The target is a secreted protein from Actinomycetes, and the binder is a nanobody (VHH); residues are numbered sequentially along each chain as shown, not by an antibody scheme.

Target sequence: MSRPLLLLDVDGVLNPHGTTQPPVGYTEHHLFPEDEEPVRINPTHGAWITEASTVLDIAWATSWNDEANQLLAPLLHITPLPVITMPAPPFDPSDKIPLIAAYAQQRPAAWIDDLHTPEARSWAATRTNPTLLITADPTIGLTRDAIDHVIAWAKALDTPLTNP

Starting nanobody: QVQLQESGGGLVQAGDSLRLSCAASGRPIYDYRVGWFRQAPGKEREFVAASRLSAYYGDSVKGRFTISRNNAKNTVYLQMNSLKPEDTAVYYCVADGYYRPRSPYDESDYAYWGQGTQVTVSS

The structures and the binding outcomes described here all come from a structure prediction model, and none has been measured.

The first design carries Tyr30→Trp in CDR1 plus Ser54→Tyr in CDR2. The modelled interaction gets much stronger, and this design becomes the template. Residue 30 rests against the target's Pro138 both before and after, now with a larger aromatic surface. Ser54 only grazed the target's Glu37, whereas Tyr54 lies against Glu37 and Pro38 and adds a backbone hydrogen bond to Glu37. The added aromatic surface probably helps, but the two mutations cannot be separated.

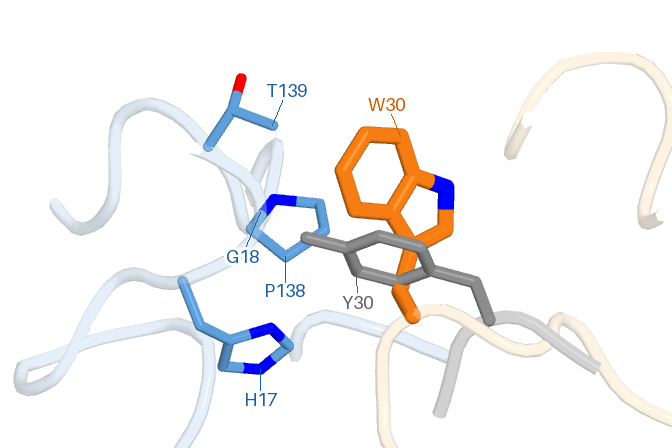
Tyr30→Trp, with the old side chain in gray, the new one in orange and target residues His17, Gly18, Pro138 and Thr139 in blue. In every panel, a dashed line is a polar contact in that particular model; the text counts only contacts that most of the models share.

Next come Arg27→Asp and Pro28→Leu, neighbors in CDR1. The modelled interface deteriorates, so the template stays. Arg27 formed a salt bridge with the target's Asp92 and lay against Thr117; Asp27 manages only a slight touch on Leu115. Residue 28 contacts Leu115 either way. The likelier culprit is therefore the charge reversal, which puts a negative side chain where the positive one had an acidic partner.

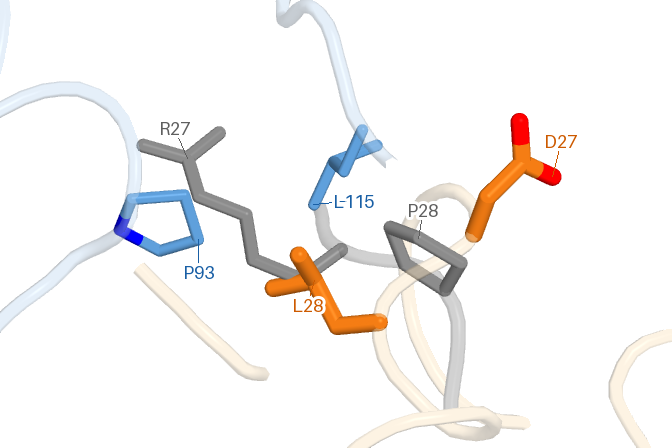
Arg27→Asp and Pro28→Leu beside target residues Pro93 and Leu115, with the old binder laid onto the new pose.

Pro28→Leu appears again, now with Trp30→Tyr. Predicted affinity falls sharply, and the template is kept. In the template, Pro28 touches the target's Leu115 and Trp30 covers Pro138. The model finds no reliable placement for the variant, so there are no new contacts to compare. Tyr30 offers less aromatic surface than Trp30, which may contribute, but the result belongs to the pair.

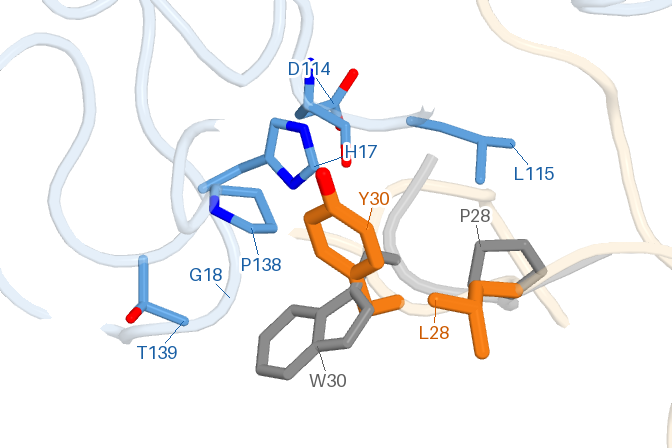
Trp30→Tyr and Pro28→Leu laid onto the earlier design's pose, with target residues His17, Gly18, Asp114, Leu115, Pro138 and Thr139.

Asp31→Asn in CDR1 is now joined by Leu53→Ser in CDR2. The pair is computed to be highly favorable and gives a new template. Asp31 bonded to the target's His17 but sat near Asp114, another negative charge. The neutral Asn31 hydrogen-bonds to Asp114, through both its side chain and its backbone, and touches Leu115. Leu53 lay against Glu37, Pro38 and Arg40; Ser53 instead hydrogen-bonds to the backbone of Gly18 and to Glu37. Tyr54 also shifts, reaching Thr20 and Glu28. Polar side chains seem to suit these two spots, though their shares are unknown.

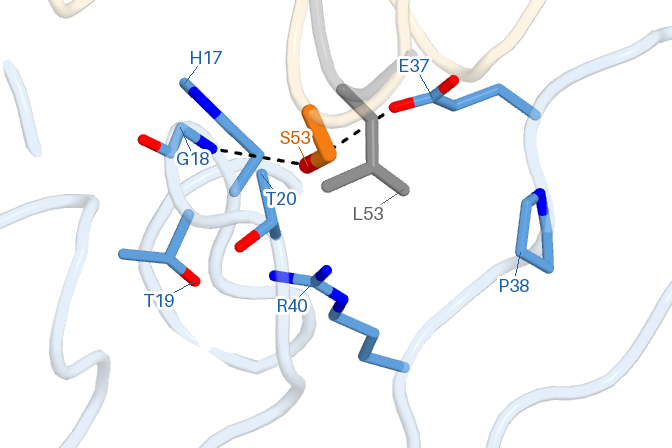
Leu53→Ser in CDR2, with target residues His17, Gly18, Thr19, Thr20, Glu37, Pro38 and Arg40.

The following design has Asn31→Asp plus Pro104→Arg, the latter in CDR3. The modelled interaction is essentially unchanged, and the template stands. Asp31 gives up the hydrogen bonds to the target's Asp114 and places like charge beside it, while keeping its contact with Leu115. Arg104, where proline had no steady partner, forms salt bridges with Asp35 and Glu36. A loss at one site may be offsetting a gain at the other, but the pair cannot show this.

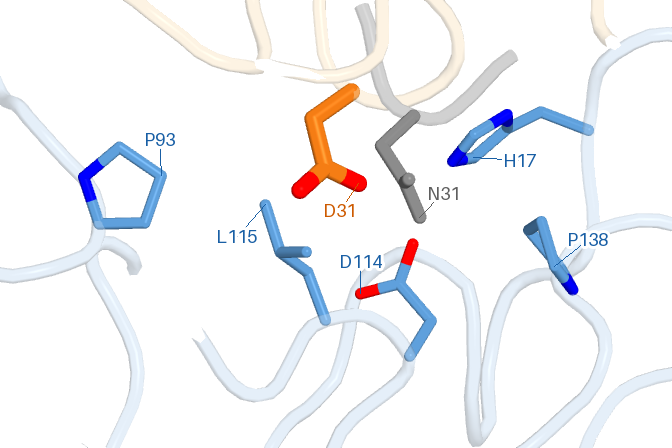
Asn31→Asp, with target residues His17, Pro93, Asp114, Leu115 and Pro138.

Pro28→Met is then paired with Tyr98→Val in CDR3. Together they are expected to hurt, and the template is retained. Met28 loses Pro28's steady contact with the target's Leu115, and Asn31 drops its own contact there. Val98, by contrast, still meets Pro93 and adds Phe91. The contacts point to weaker cover over Leu115 rather than to position 98, but only tentatively.

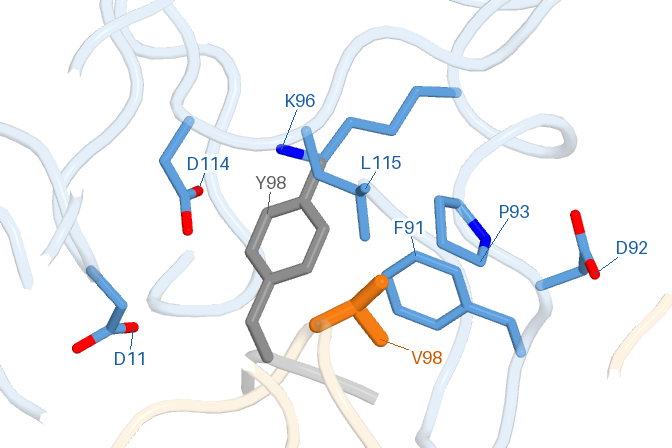
Tyr98→Val, with target residues Asp11, Phe91, Asp92, Pro93, Lys96, Asp114 and Leu115.

Two adjacent CDR2 residues change in Ser53→Leu plus Tyr54→Arg. The modelled interface deteriorates badly, so the template remains. Leu53 touches the target's Gly18 and Glu37 but has none of serine's hydrogen bonds to them. Tyr54 had contacted Thr20, Glu28 and Pro38 and bonded to Glu28 and Arg40; Arg54 just brushes Glu36. Leucine's nonpolar side chain cannot replace serine's hydrogen bonding, a likely part of the loss.

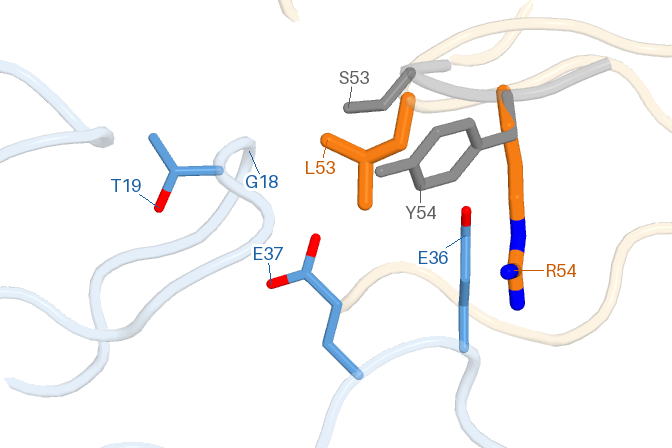
Ser53→Leu and Tyr54→Arg near target residues Gly18, Thr19, Glu36 and Glu37, with the old binder laid onto the new pose.

Another design combines Tyr54→Asp with Tyr110→Val in CDR3. Predicted affinity drops steeply, and the template is unchanged. Tyr110 has no steady contact with the target, while Tyr54 has the wide set just described. The variant's position is not predicted with confidence, so its own contacts cannot be read. Asp54 is small and negative, a doubtful substitute for an aromatic residue beside the target's Glu28 and Glu37.

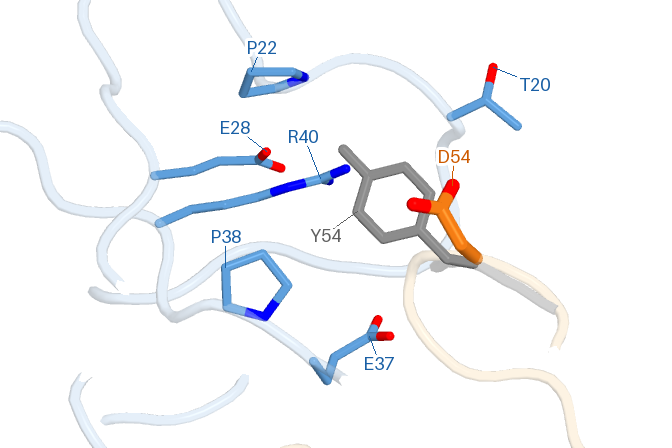
Tyr54→Asp laid onto the earlier design's pose, with target residues Thr20, Pro22, Glu28, Glu37, Pro38 and Arg40.

Three CDR3 mutations arrive together: Tyr99→Glu, Ser103→Asn and Tyr105→Arg. The modelled interaction gets stronger, and the triple mutant becomes the template. Tyr99 lay over the target's Pro89, Pro90 and Phe91. Glu99 moves to Asp11 and forms a salt bridge with Lys96, despite the nearby negative charges of Asp9 and Asp113. Asn103 trades a backbone hydrogen bond to Asp35 for contact with Glu34, and Arg105 gains a salt bridge with Glu36. The new pairs of opposite charge may account for the gain, but no single mutation can claim it.

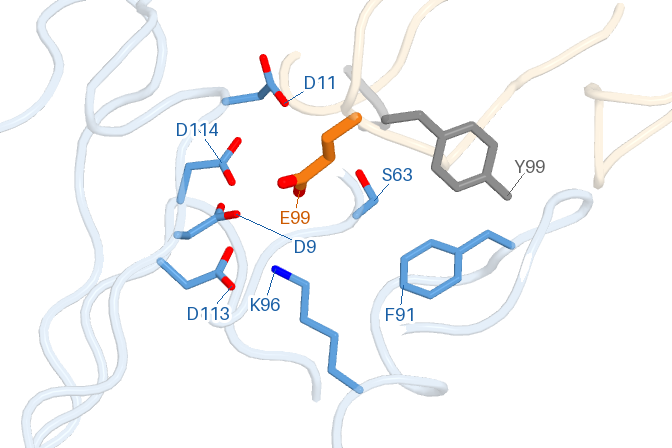
Tyr99→Glu, with target residues Asp9, Asp11, Ser63, Phe91, Lys96, Asp113 and Asp114.

In CDR1, Arg27→Lys is combined with Tyr32→Leu. The pair is computed to be strongly unfavorable, and the template holds. Lys27 keeps the salt bridge to the target's Asp92 but loses the one to Glu119 and the contact with Thr117. Tyr32 had rested on Leu115; Leu32 only skims His17. Retaining a positive charge at position 27 is evidently not enough here, and the lost aromatic ring at position 32 may matter as well.

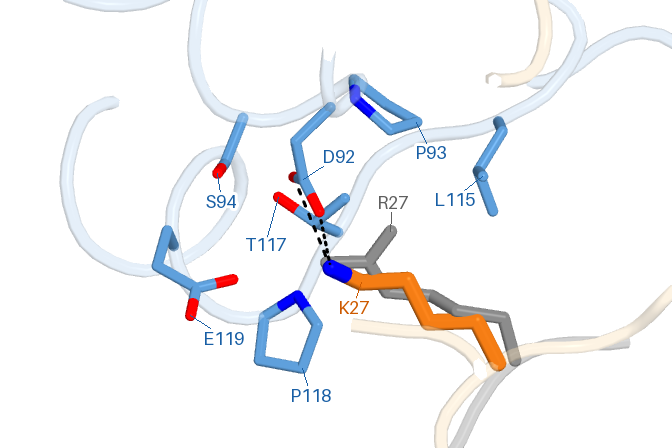
Arg27→Lys, with target residues Asp92, Pro93, Ser94, Leu115, Thr117, Pro118 and Glu119.

Arg100→Thr plus Arg102→Tyr alters two CDR3 arginines. The modelled interaction becomes far weaker, and the template stays. Arg100 lies against the target's Phe32 and Trp64, forms salt bridges with Glu34 and Glu67, and makes backbone hydrogen bonds to Asp11 and Ser63. Arg102 makes a backbone hydrogen bond to Asp35. No dependable pose emerges for the variant. Threonine is short and uncharged, so it cannot supply Arg100's salt bridges, a probable part of the damage.

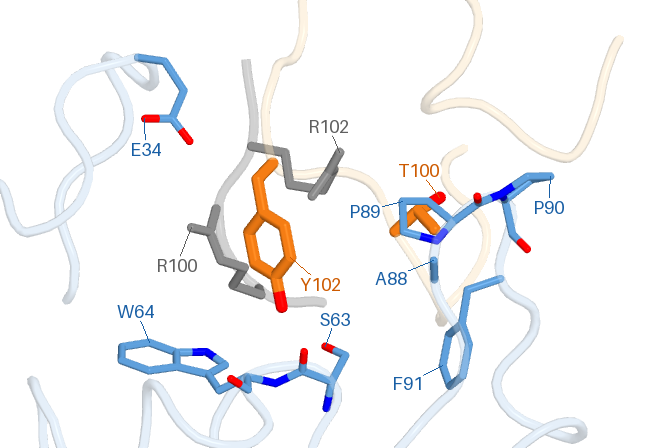
Arg100→Thr and Arg102→Tyr laid onto the earlier design's pose, with target residues Glu34, Ser63, Trp64, Ala88, Pro89, Pro90 and Phe91.

A further triple contains Tyr54→Met, Tyr98→Trp and Arg100→Gly. It is expected to hurt severely, and the template is not replaced. Met54 has only loose contact with the target's Glu36, Glu37 and Pro38, without tyrosine's hydrogen bonds. Trp98 makes weaker contact with Ser63 and Phe91 than Tyr98 did, and none with Pro89. Gly100, lacking a side chain, keeps only the backbone hydrogen bond to Asp11. All three sites lose contacts, so the blame stays shared.

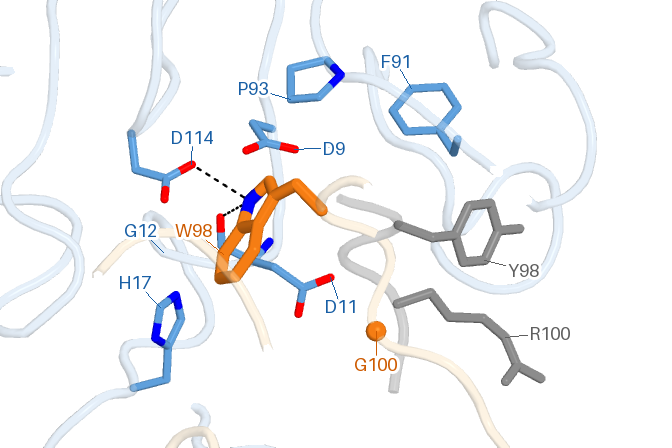
Tyr98→Trp and Arg100→Gly, with target residues Asp9, Asp11, Gly12, His17, Phe91, Pro93 and Asp114.

Ser53→Tyr comes with Glu99→Tyr, which restores the starting residue at position 99. Predicted affinity falls heavily, and the template is kept. Tyr53 bonds to the target's His17 and touches Gly18, but misses serine's hydrogen bonds to Gly18 and Glu37. Tyr99 returns to Pro89, Pro90 and Phe91, without glutamate's salt bridge to Lys96. New polar contacts from Arg52, Tyr56 and Arg100 do not rescue the design. The bulk of Tyr53 may be a poor fit where serine sat, though position 99 changed too.

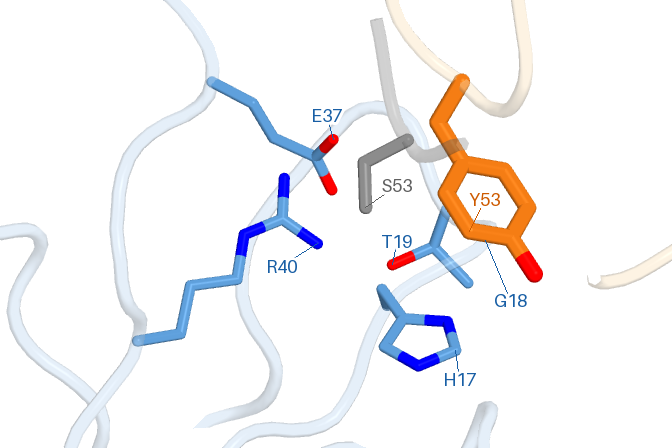
Ser53→Tyr, with target residues His17, Gly18, Thr19, Glu37 and Arg40.

Trp30→Phe is tested alongside Tyr56→Arg in CDR2. The modelled interface neither improves nor deteriorates noticeably, so the template continues. Phe30 still covers the target's Pro138 and exchanges Asp137 for Thr139. Arg56 has looser contact than Tyr56 with the acidic stretch around Glu36 and Glu37, and loses the hydrogen bonds to their backbones. Phe30 remains aromatic, which may be why the change is tolerated.

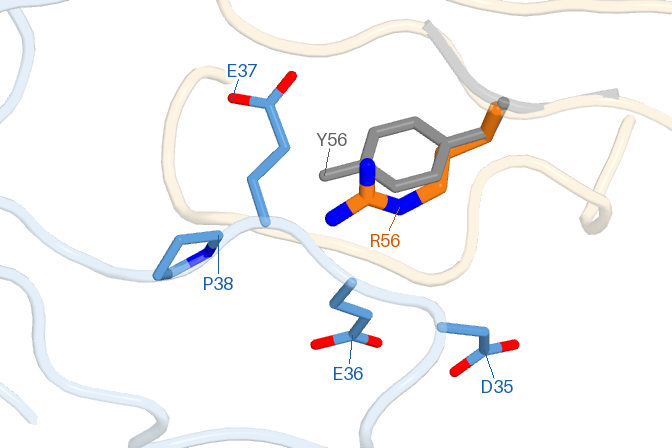
Tyr56→Arg, with target residues Asp35, Glu36, Glu37 and Pro38.

The next triple is Arg52→Lys in CDR2 with Tyr98→Arg and Tyr112→His in CDR3. Predicted affinity is about level with the template, which is retained. Lys52 still lies on the target's His17 but loses its salt bridge with Asp11. Arg98 swaps Ser63 and Pro89 for Pro93 while holding on to Phe91. His112 loses the hydrogen bond to Asp92. The contacts do not clearly explain why these losses cost so little.

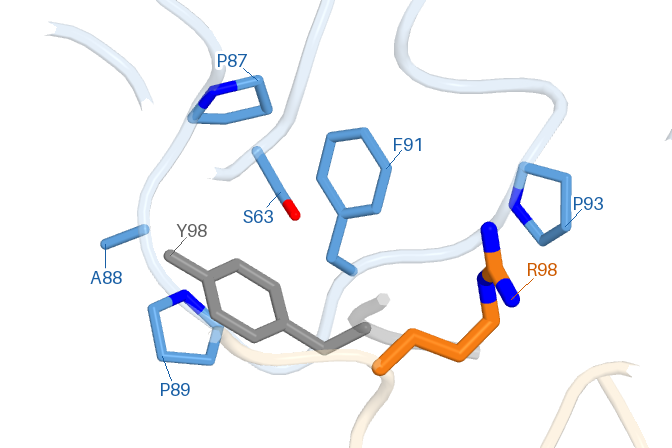
Tyr98→Arg, with target residues Ser63, Pro87, Ala88, Pro89, Phe91 and Pro93.

Tyr32→Val in CDR1 is combined with Ala111→Arg in CDR3. The modelled interaction gets weaker, and the template is unchanged. Val32 leaves the target's Leu115 for a faint touch on His17, while Pro28 and Asn31 also lose Leu115. Arg111 actually contacts Pro90 more firmly than Ala111 did. The loss therefore fits better with the missing aromatic ring at position 32, although the mutations were not tested apart.

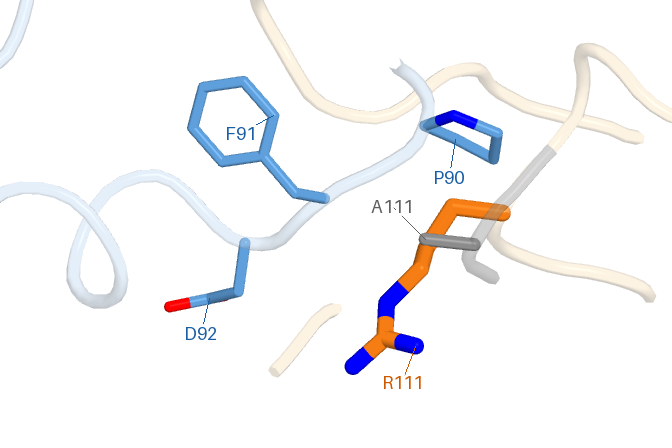
Ala111→Arg, with target residues Pro90, Phe91 and Asp92.

Ser53→Lys is accompanied by Arg102→His. The pair is computed to be very unfavorable, so the template stays. Lys53 touches the target's His17, Glu37 and Arg40, but loses serine's hydrogen bonds and brings its positive charge close to that of Arg40. His102 only grazes Asp35, without Arg102's backbone hydrogen bond. Charge repulsion at position 53 is a plausible contributor.

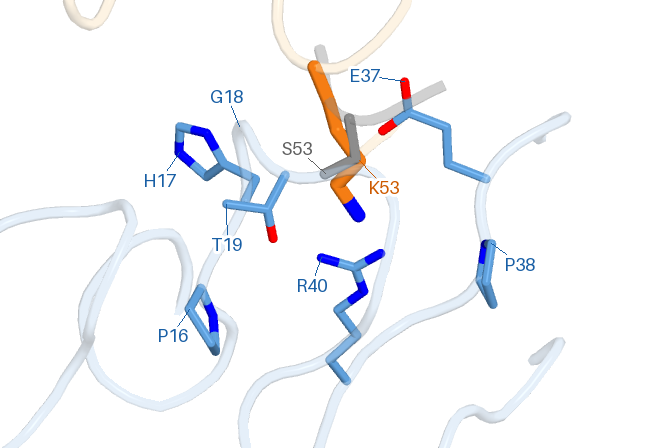
Ser53→Lys, with target residues Pro16, His17, Gly18, Thr19, Glu37, Pro38 and Arg40.

Gly97→Leu and Ala111→Leu both enlarge small CDR3 residues. The modelled interface improves, and the double mutant becomes the template. Gly97 scarcely met the target's Phe91, whereas Leu97 rests on Pro93. Ala111 had slight contact with Pro90; Leu111 covers Pro90, Phe91 and Asp92. Arg52 also gains salt bridges with Asp35 and Glu37, while Arg27 and Pro28 lose some contacts. Added nonpolar surface beside prolines and a phenylalanine is the likely benefit, shared between the two leucines.

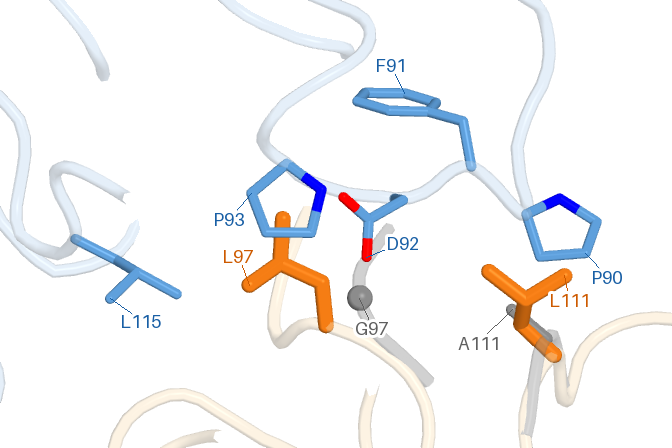
Ala111→Leu and Gly97→Leu, with target residues Pro90, Phe91, Asp92, Pro93 and Leu115.

This double mutant is the best design of the run, with a predicted affinity far above that of the starting nanobody.

Best design: QVQLQESGGGLVQAGDSLRLSCAASGRPIWNYRVGWFRQAPGKEREFVAASRSYAYYGDSVKGRFTISRNNAKNTVYLQMNSLKPEDTAVYYCVADLYERPRNPRDESDYLYWGQGTQVTVSS

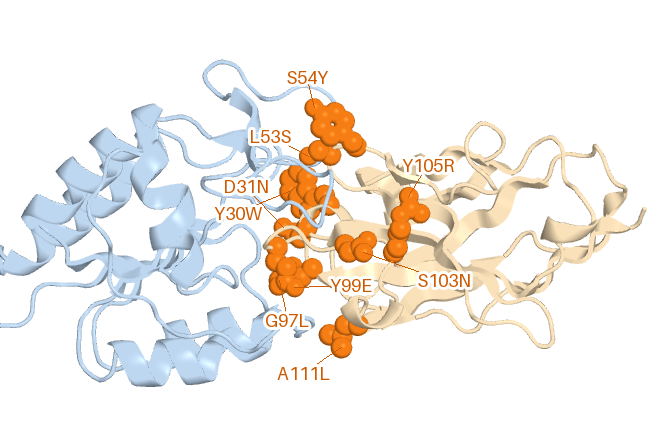
The whole final complex, with the target in pale blue, the nanobody in pale orange and the side chains that differ from the start shown as orange spheres.

Taken together, the predictions favor a binder that matches three kinds of surface on this target. Around Gly18, Glu28, Glu37 and Arg40, they favor a small polar residue at position 53 and tyrosine at 54. Leucine, tyrosine and lysine at 53 all coincide with large losses, as do arginine, aspartate and methionine at 54, though always alongside another mutation.

The target's acidic residues favor arginines. Arg100 reaches Glu34 and Glu67 while lying against Phe32 and Trp64, and both replacements accompany large losses. Arg27 pairs with Asp92; aspartate and even lysine there come with poorer predictions. Arg102 also looks worth keeping, though its evidence is less direct. Glu99, near the target's Lys96, belongs to a favorable combination, but its own share is unknown.

The nonpolar patches favor matching side chains: an aromatic residue at 30 near Pro138, tyrosine at 32 against Leu115, and leucines at 97 and 111 over the stretch from Pro90 to Pro93. Phenylalanine appears tolerable at 30. Pro28 is best left alone, since every design that changes it does worse, never by itself.

Some positions look more forgiving. Asn31 and Asp31 give similar predictions in one pairing, and Lys52, Arg98, Arg56 and His112 appear in designs that hold level. The main things to avoid are negative charge at 27 or 54, bulk or positive charge at 53, and loss of the arginine at 100. Because every design combined mutations, testing these changes singly would be the natural way to sharpen the lessons.